# Mutations in a nanobody designed against a PIG-L family deacetylase

The target is a PIG-L family deacetylase from Alphaproteobacteria.

Target sequence: MTERYNAPLLAAAAAAPFATIDELSGGGAVLVLAPHPDDETLACGAAIAAAAEAEIEVRVAIVTDGSRSHRASARFPAERLAALRRREVTRAVGILSEGHVTPIWLGYTDLAAPEDEATFLELADRLGDLSGISAVWTTWGGDPHPDHLRTWRLALWLSARLGSQLWGCPVWGRLGTSWPVPRAMRRFASDPWRPRKARAVEAHVSQMTRLIDDDPDGFMMPPGLKTHFIATDEIFIRS

Starting nanobody, numbered sequentially along the chain: DVQLQASGGGSVQAGGSLRLSCVASQNISRFVKLGWYRQVPGSQRERVALIKVVYIEYAGSVEGRFTISRDNAKNSIYLQMNNLKPEDSAVYYCRAMGEDDYWGQGTQVTVSS

Backbone model:
């Protein structure tokens, strides 16, 4: 398979300064908002591992249940797929954090991530005491996926209320976007964390393999793209 | 509620070309899968071309001859069909998949030898 990458974005990222984990955390605890189970690992898994190693408090919240990646599968109807993906992300985050972090499962339906303030307030209440959060990490709003844009808007709303930093980490924006190339980027050097990130990526078995093979339109991460996420520096776009 | 309007079908001799268009009543950037399917009477609809976010898949029988594309500004999906064969004769349906799954009304393509 031939990947068509977003060359302007990746070139801008390659020219961006490196960030330390302390810079990315904003001096306090970090909240990661992942639209689907796997986005936390793909977007910023190396940074999550580094934060855990540095004993920075990390909370990982999974917004949607990922239940629609294989809509036509008879073997994995929506409820069963959601349960499987919850187990996968729990294992992935456990690998990244060496067992110190269990993700918060928000359970919204895939392709129906929250988009109104009333729901944002309910979600924020479920996240518990956020007073120590100094940075929010999420997927970049320029990713061409509706749940990524909705979660970006949630993160904008939440970070404004907390007074925290907000960093967007492109996943699908690495392949293409309708957004302009951003100006405020950092790279996070992933090399020291690559073995751990690779194990966490592979823990998302339903997304990374043909485990679910009875839906011809179902998602499977192309191997070249999987290698790209594991092997390249993570991108943090300052909001 | 999304309406998809397919057009551009017609009759053409083998070796010819056609371009199909599908205009959506809402912003197509909200969909995660956009595609074209075709159906011959008495058969199941078969996938012709599918855009999965940023990845494109084609049926083997059309690869190299057909090109799917999208224009978000015009809320449109296109299928450029080159080197058409009689076996390509079918009703072609566009599909948009997001929270719900939407189909166009279809447009007939007839390829004569």
């Amino acid at each position: 398979m031939t990947e068509r990458y977003n060359a302007p974005l990746l070139a801008a990222a390659a020219a961006a300064p490196f960030a330390t984990i302390d810079e990315l955390s904003g001096g306090g605890a970090v909240l990661v908002l992942a639209p689907h189970p796997d986005d936390e690992t793909l977007a910023c898994g190396a940074a999550i591992a580094a934060a855990a190693e540095a004993e920075i408090e990390v909370r990982v919240a999974i917004v949607t249940d990922g239940s629609r990646s294989h809509r036509a599968s008879a073997r994995f109807p929506a409820e069963r797929l959601a349960a499987l993906r919850r187990r996968e992300v729990t294992r992935a985050v456990g690998i990244l954090s060496e067992g110190h972090v269990t993700p918060i499962w928000l359970g919204y339906t895939d392709l129906a991530a929250p988009e109104d303030e009333a729901t944002f307030l309910e979600l924020a209440d479920r996240l518990g005491d956020l007073s120590g959060i100094s940075a929010v990490w999420t997927t970049w709003g320029g990713d061409p996926h509706p749940d990524h844009l909705r979660t970006w808007r949630l993160a904008l709303w939440l970070s404004a209320r907390l007074g925290s930093q907000l960093w967007g980490c492109p996943v699908w924006g690495r392949l293409g976007t309708s957004w302009p190339v951003p100006r405020a980027m950092r790279r996070f050097a992933s090399d020291p964390w690559r073995p751990r990130k690779a194990r966490a990526v592979e823990a998302h078995v339903s997304q990374m393999t043909r485990l679910i093979d009875d839906d011809p339109d179902g998602f499977m991460m192309p191997p070249g793209l999987k290698t790209h996420f594991i092997a390249t520096d993570e991108i943090f776009i300052r909001s | 509620d999304v309406q998809l309007q397919a057009s551009g079908g017609g009759s053409v001799q083998a070796g010819g070309s056609l371009r199909l268009s599908c205009v959506a009543s809402q912003n197509i950037s909200r969909f995660v899968k956009l595609g074209w399917y075709r159906q011959v009477p008495g058969s199941q609809r078969e996938r012709v071309a599918l855009i999965k976010v940023v990845y494109i898949e084609y049926a083997g029988s059309v690869e190299g001859r057909f090109t799917i594309s999208r224009d978000n500004a015009k809320n449109s999906i296109y299928l450029q069909m080159n080197n058409l064969k009689p076996e390509d004769s079918a009703v072609y349906y566009c599909r948009a998949m997001g929270e719900d799954d939407y189909w166009g009304q279809g447009t007939q393509v007839t390829v004569s030898s």

All structures and effects on binding described here are computational predictions, not measurements.

## Trial 1: alanine in place of Gly98, proline in place of Glu99

If the binder takes alanine in place of Gly98 and proline in place of Glu99, predicted binding falls sharply relative to the incumbent, here the starting design. In the incumbent's CDR3, the Gly98 backbone hydrogen-bonds to target Arg71, while Glu99 only grazes target Arg68, Arg71, Leu111 and Ala112. The variant has no reliable placement on the target. Both mutations restrict the backbone and could disturb the bond to Arg71, but their effects cannot be separated. Neither is kept.

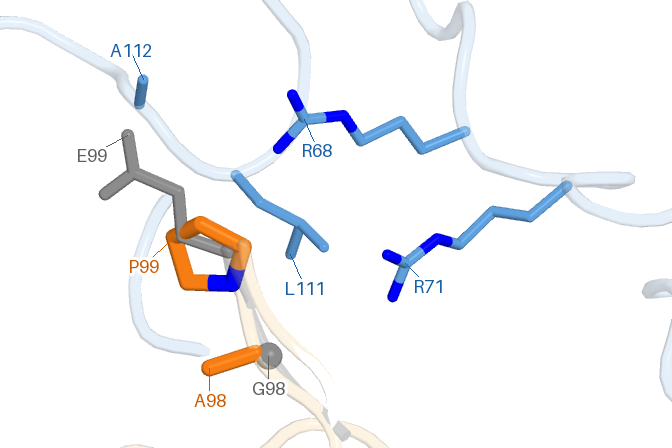
Alanine in place of Gly98 and proline in place of Glu99 near target Arg68, Arg71, Leu111 and Ala112, with old side chains gray, new ones orange and target residues blue. Only one of the repeated predictions is pictured each time, with dashes for its possible hydrogen bonds; the text follows the consensus of the predictions, so the two can differ.

## Trial 2: arginine in place of Val54

The variant with arginine in place of Val54 looks, by prediction, like a far worse binder than the incumbent. Val54, in CDR2, rests against Leu175 on a target helix. With arginine, the model cannot settle on a binding mode, plausibly because a long, charged side chain suits this nonpolar surface poorly. Valine stays.

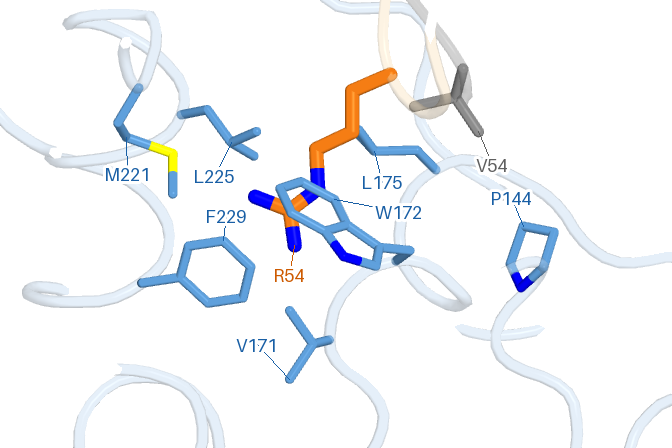
Arginine in place of Val54, laid onto the earlier pose, near target Pro144, Trp172 and Leu175.

## Trial 3: arginine in place of Leu50

In silico, affinity with arginine in place of Leu50 declines steeply relative to the incumbent. This CDR2 leucine lies against target Asp217, so a positive charge might seem attractive, yet the variant's pose is uncertain. Binder Lys33, Tyr37, Arg47, Lys52 and Arg95 already engage that aspartate through its side chain or backbone. Another large cation may crowd and repel the groups gathered there. Leucine is retained.

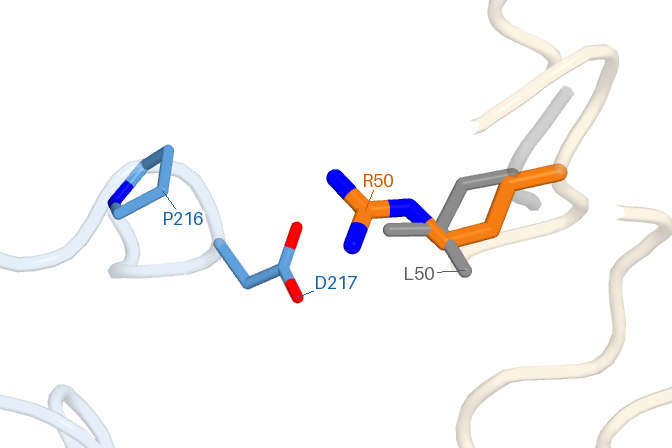
Arginine in place of Leu50, with target Pro216 and Asp217.

## Trial 4: methionine in place of Glu57, lysine in place of Glu99

With methionine in place of Glu57 and lysine in place of Glu99, computed binding goes far down. Glu57, in CDR2, has no persistent contact with the target, Glu99 has only marginal ones, and the variant yields no dependable complex. Lysine might be repelled by target Arg68 and Arg71, but the contacts do not establish which mutation is responsible. Both are discarded.

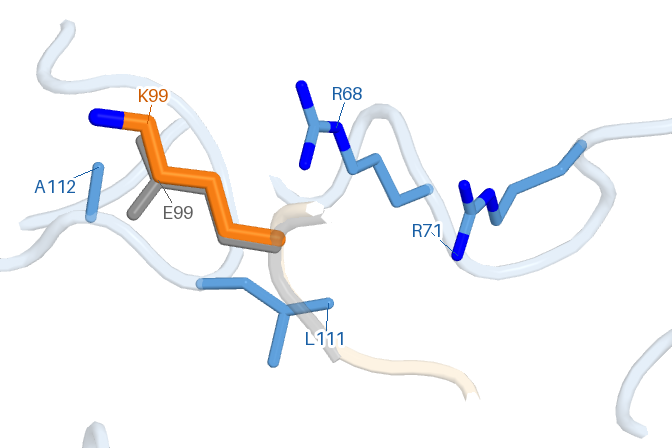
Lysine in place of Glu99, with target Arg68, Arg71, Leu111 and Ala112.

## Trial 5: valine in place of Gly98

With valine in place of Gly98, the binder is predicted to hold the target more loosely than the incumbent does. The model no longer places it with confidence, so the backbone hydrogen bond to target Arg71 cannot be confirmed. This single mutation suggests that the loop needs glycine's small size or conformational freedom to approach the arginine. Glycine remains.

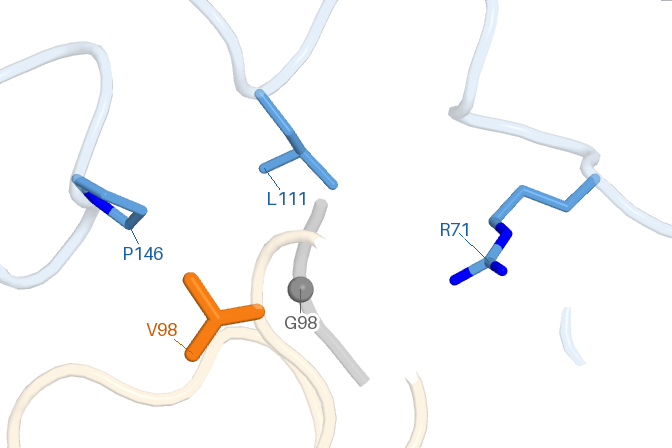
Valine in place of Gly98, with target Arg71, Leu111 and Pro146.

## Trial 6: arginine in place of Val32, proline in place of Lys33

Following the introduction of arginine in place of Val32 and proline in place of Lys33, the binder is expected to bind much less tightly. In the incumbent's CDR1, Val32 nestles against target Leu111, His145 and Pro146, and Lys33 hydrogen-bonds to the backbone of target Asp217. No credible pose emerges for the variant. Arginine brings bulk and charge to a largely nonpolar patch, and proline removes a hydrogen-bond donor, so either could account for the loss. The incumbent stands.

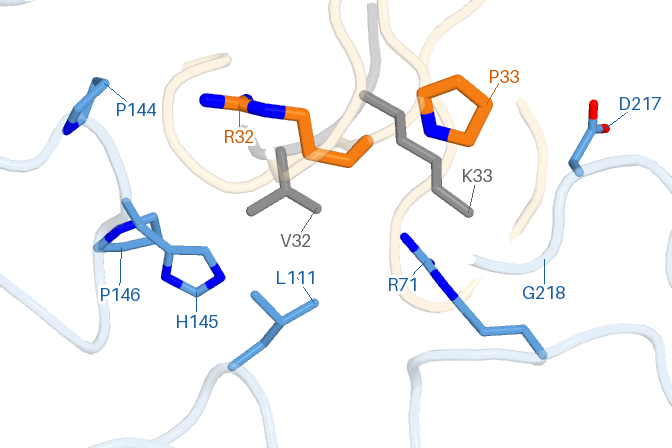
Arginine in place of Val32 and proline in place of Lys33, with target Leu111, His145, Pro146 and Asp217.

## Trial 7: proline in place of Tyr55, aspartate in place of Glu99

If proline is put in place of Tyr55 and aspartate in place of Glu99, predicted binding drops heavily. Tyr55, in CDR2, lies against target Met1 in the incumbent, whereas the variant's position is unresolved. Proline removes the aromatic ring and constrains the backbone, while aspartate merely shortens a side chain that makes little contact. Proline is the likelier cause, although it is not tested alone. Neither mutation is adopted.

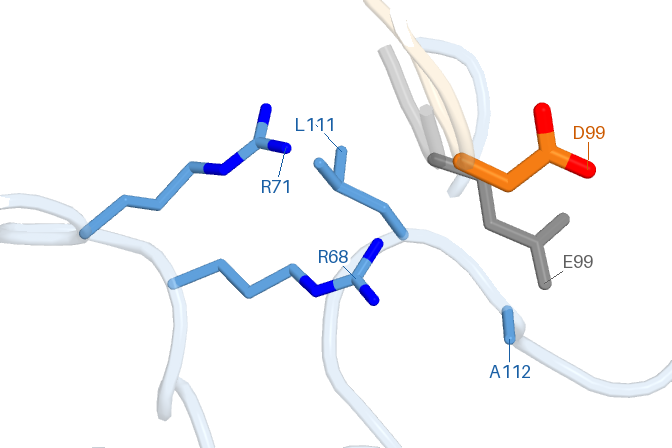
Aspartate in place of Glu99, with target Arg68, Arg71, Leu111 and Ala112.

## Trial 8: phenylalanine in place of Leu50, histidine in place of Tyr55

The variant with phenylalanine in place of Leu50 and histidine in place of Tyr55 looks like a much weaker binder than the incumbent in the prediction. The original side chains touch target Asp217 and Met1, respectively, and the variant cannot be positioned reliably. Phenylalanine may be too broad for the space beside Asp217, and histidine offers less nonpolar surface than tyrosine. The trial does not distinguish these effects, and both mutations are dropped.

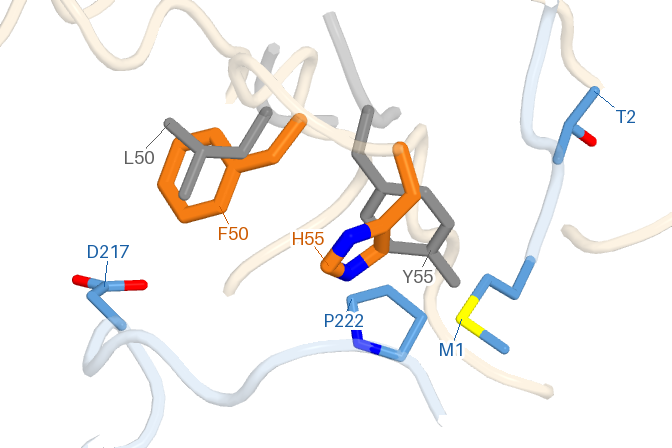
Phenylalanine in place of Leu50 and histidine in place of Tyr55, with target Met1, Asp217 and Pro222.

## Trial 9: tyrosine in place of Val32

In silico, affinity with tyrosine in place of Val32 falls far below that of the incumbent. Valine's fit against target Leu111, His145 and Pro146 gives way to an ill-defined complex. Tyrosine can pack well on nonpolar surfaces, so the likely difficulty is a lack of room for its ring. Valine is kept.

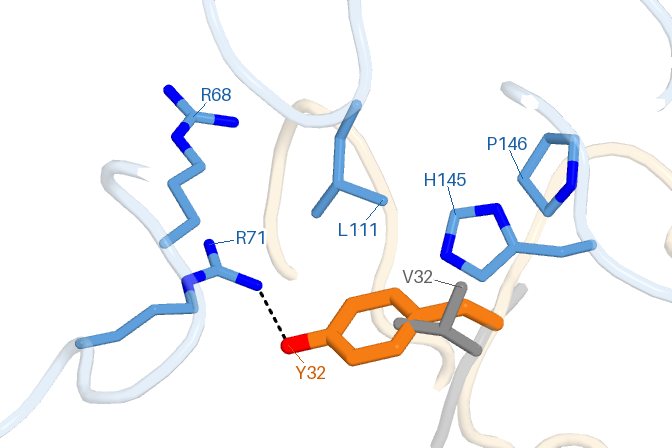
Tyrosine in place of Val32, with target Leu111, His145 and Pro146.

## Trial 10: tryptophan in place of Glu99

With tryptophan in place of Glu99, computed binding goes up. Where glutamate only skims the surface, tryptophan packs against target Arg68, Thr109, Leu111 and Ala112, and its backbone hydrogen-bonds to Arg68 and Arg71. Elsewhere, binder Tyr55 gains a hydrogen bond to the backbone of target Met220. The broad indole ring probably covers nonpolar surface that glutamate cannot, including the aliphatic part of Arg68. This variant becomes the incumbent.

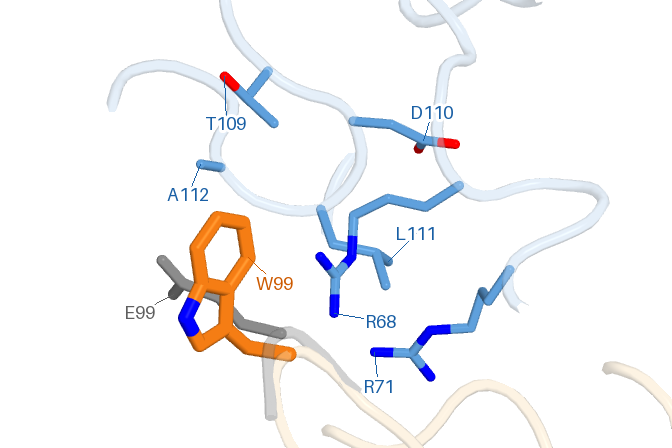
Tryptophan in place of Glu99, with target Arg68, Arg71, Thr109, Leu111 and Ala112.

## Trial 11: glutamine in place of Met97

With glutamine in place of Met97, the binder is modelled as binding more loosely than the new incumbent. This CDR3 methionine brushes target Arg71, whereas glutamine makes no lasting contact. The hydrogen bond from binder Tyr55 to target Met220 also disappears. A small shift of the whole binder could link these changes, but the slight local contact explains little by itself. The variant is set aside.

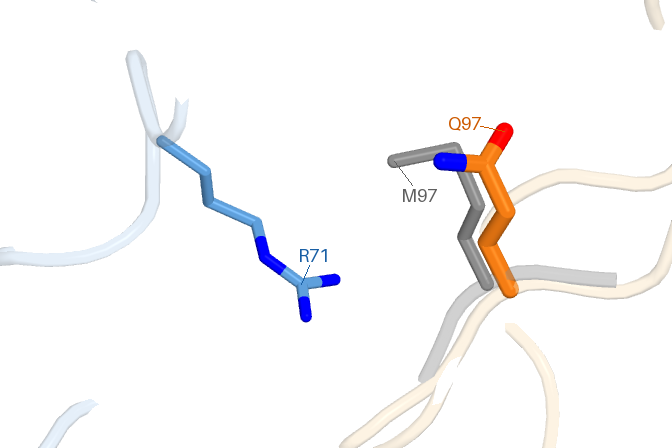
Glutamine in place of Met97, with target Arg71.

## Trial 12: arginine in place of Asp100, glutamine in place of Asp101

Following the introduction of arginine in place of Asp100 and glutamine in place of Asp101, the binder is predicted to bind far less tightly. Both CDR3 aspartates lightly touch target Arg71, and neither replacement keeps a steady contact. The loss is larger than such faint contacts would suggest. Making the loop more positive near an arginine may be unfavorable, or the aspartates may support its shape. Both aspartates stay.

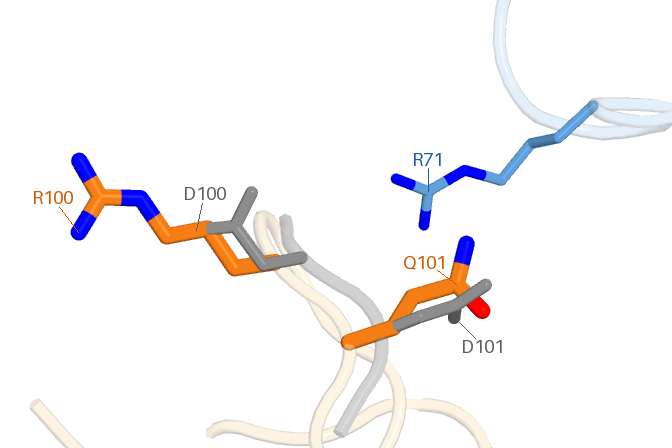
Arginine in place of Asp100 and glutamine in place of Asp101, with target Arg71.

## Trial 13: glutamate in place of Arg30

If the binder takes glutamate in place of Arg30, predicted binding rises. The CDR1 arginine makes only glancing contact with target Pro146, while glutamate forms a salt bridge with target Arg150. Reversing the charge probably turns a repulsion at the edge of the interface into an attraction. The incumbent now carries Glu30 and Trp99.

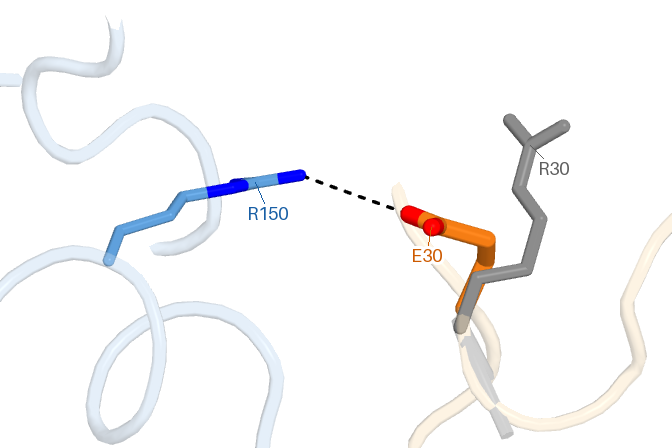
Glutamate in place of Arg30, with target Arg150.

## Trial 14: phenylalanine in place of Leu50

The variant with phenylalanine in place of Leu50, now without a partner mutation, looks like a worse binder than the incumbent in the model. Phenylalanine fails to maintain leucine's contact with target Asp217. Binder Tyr37 also loses its hydrogen bond to that aspartate, and binder Lys52 no longer packs against it. Together with the arginine result in trial 3, this suggests that larger side chains disturb the arrangement around Asp217. Leucine stays.

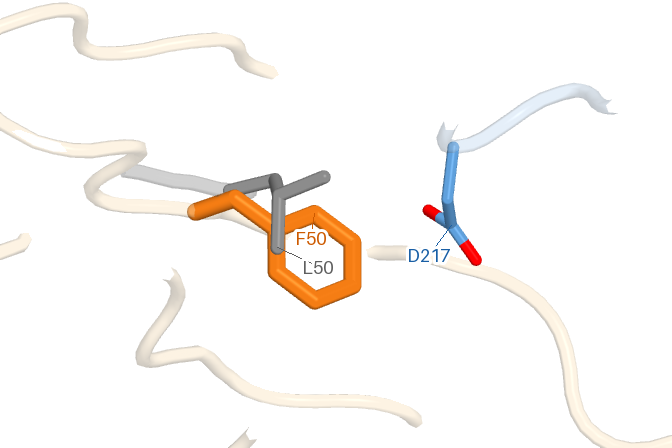
Phenylalanine in place of Leu50, with target Asp217.

## Trial 15: glutamate in place of Trp99

In silico, affinity with glutamate in place of Trp99 declines relative to the incumbent. This reversion preserves the backbone hydrogen bond to target Arg68 but gives up the packing against Arg68, Thr109, Leu111 and Ala112. The advantage of tryptophan therefore appears to lie in its ring, which serves better here than a charge complementary to the nearby arginines. Trp99 is retained.

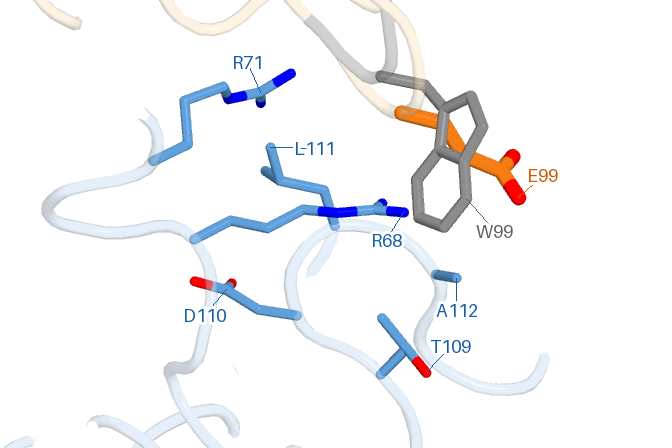
Glutamate in place of Trp99, with target Arg68, Thr109, Leu111 and Ala112.

## Trial 16: alanine in place of Val54, glutamine in place of Met97

With alanine in place of Val54 and glutamine in place of Met97, computed binding goes up. In the incumbent, Val54 contacts target Pro144 and Leu175. Alanine instead meets Trp172 and Leu175, and the neighboring binder Val53 gains contact with target His145. Gln97 now packs against target Arg71, which methionine only brushes.

A smaller side chain may let CDR2 settle closer, consistent with the poor result for arginine at position 54. Glutamine alone is unfavorable in trial 11, but that design lacks Glu30 and alanine is never tested alone, so the gain belongs to the pair. Both mutations enter the incumbent.

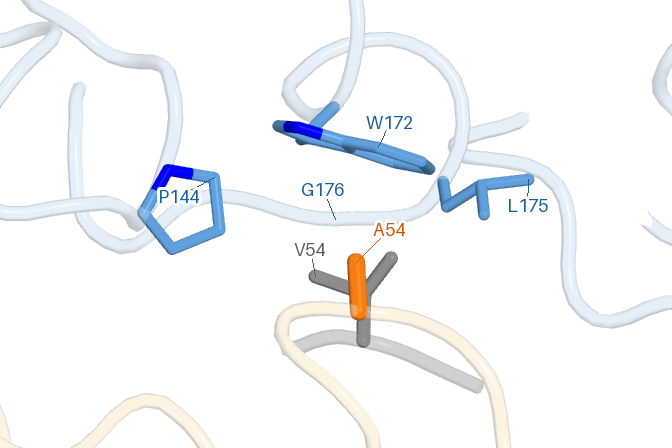
Alanine in place of Val54, with target Pro144, Trp172 and Leu175.

## Trial 17: alanine in place of Val32, phenylalanine in place of Gly98

With alanine in place of Val32 and phenylalanine in place of Gly98, the binder is expected to bind much more loosely than the incumbent. No trustworthy pose is obtained. Alanine may underfill the space against target Leu111, His145 and Pro146, while phenylalanine may obstruct the backbone's approach to target Arg71, as valine appears to in trial 5. Their contributions remain unresolved, and neither is kept.

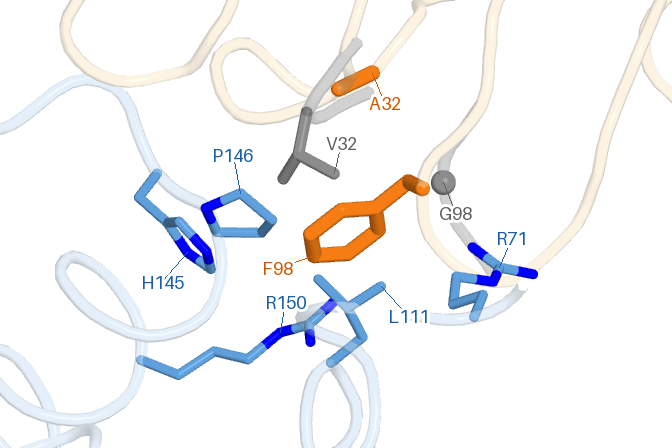
Alanine in place of Val32 and phenylalanine in place of Gly98, laid onto the earlier pose, with target Arg71, Leu111, His145 and Pro146.

## The final design

The best design is the incumbent from trial 16, which differs from the start by Glu30, Ala54, Gln97 and Trp99. It is predicted to bind far better than the starting nanobody, and its interface is modelled with confidence.

Final sequence: DVQLQASGGGSVQAGGSLRLSCVASQNISEFVKLGWYRQVPGSQRERVALIKVAYIEYAGSVEGRFTISRDNAKNSIYLQMNNLKPEDSAVYYCRAQGWDDYWGQGTQVTVSS

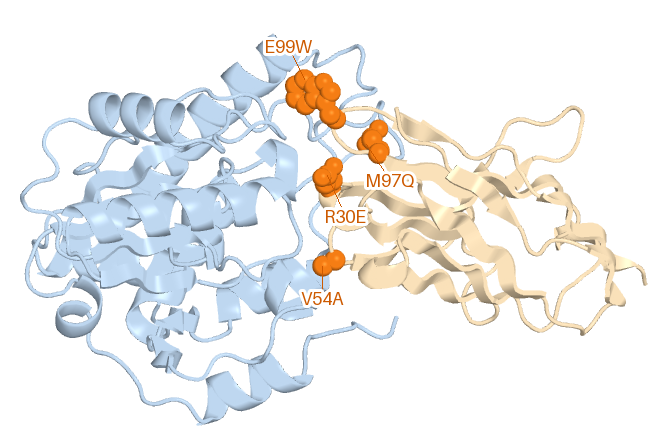
The final complex, with the target pale blue, the binder pale orange and the side chains that differ from the start as orange spheres.

## What the predictions favor against this target

At the target loop bearing Asp217, the predictions favor keeping the original surroundings. Binder Arg47 and Arg95 form salt bridges with the aspartate, Tyr37 hydrogen-bonds to it, and Lys33 and Lys52 bond to the backbone of Asp217 and Gly218, respectively. Leucine suits the adjoining binder position 50 better than arginine or phenylalanine.

The nonpolar patches favor compact side chains. Binder Val32 fits against target Leu111, His145 and Pro146, and binder Val53 against target Pro144, His145 and Trp172. Binder Ala54, favored together with Gln97, meets target Trp172 and Leu175. Tyrosine at position 32 and arginine at position 54 are best avoided. Binder Tyr55 ends up against target Trp172, Phe219 and Pro222, with a hydrogen bond to the Met220 backbone, although its replacements are tested only in pairs.

Near target Arg68 and Arg71, the predictions favor glycine at binder position 98 and a large aromatic side chain, tryptophan, at position 99, both hydrogen-bonding through their backbones. Glutamate is preferred to arginine at binder position 30, although its salt bridge to target Arg150 is not among the final model's contacts. Every variant that adds a side chain at position 98, or introduces arginine, lysine or proline, is predicted to bind worse, though many of these carry a second mutation.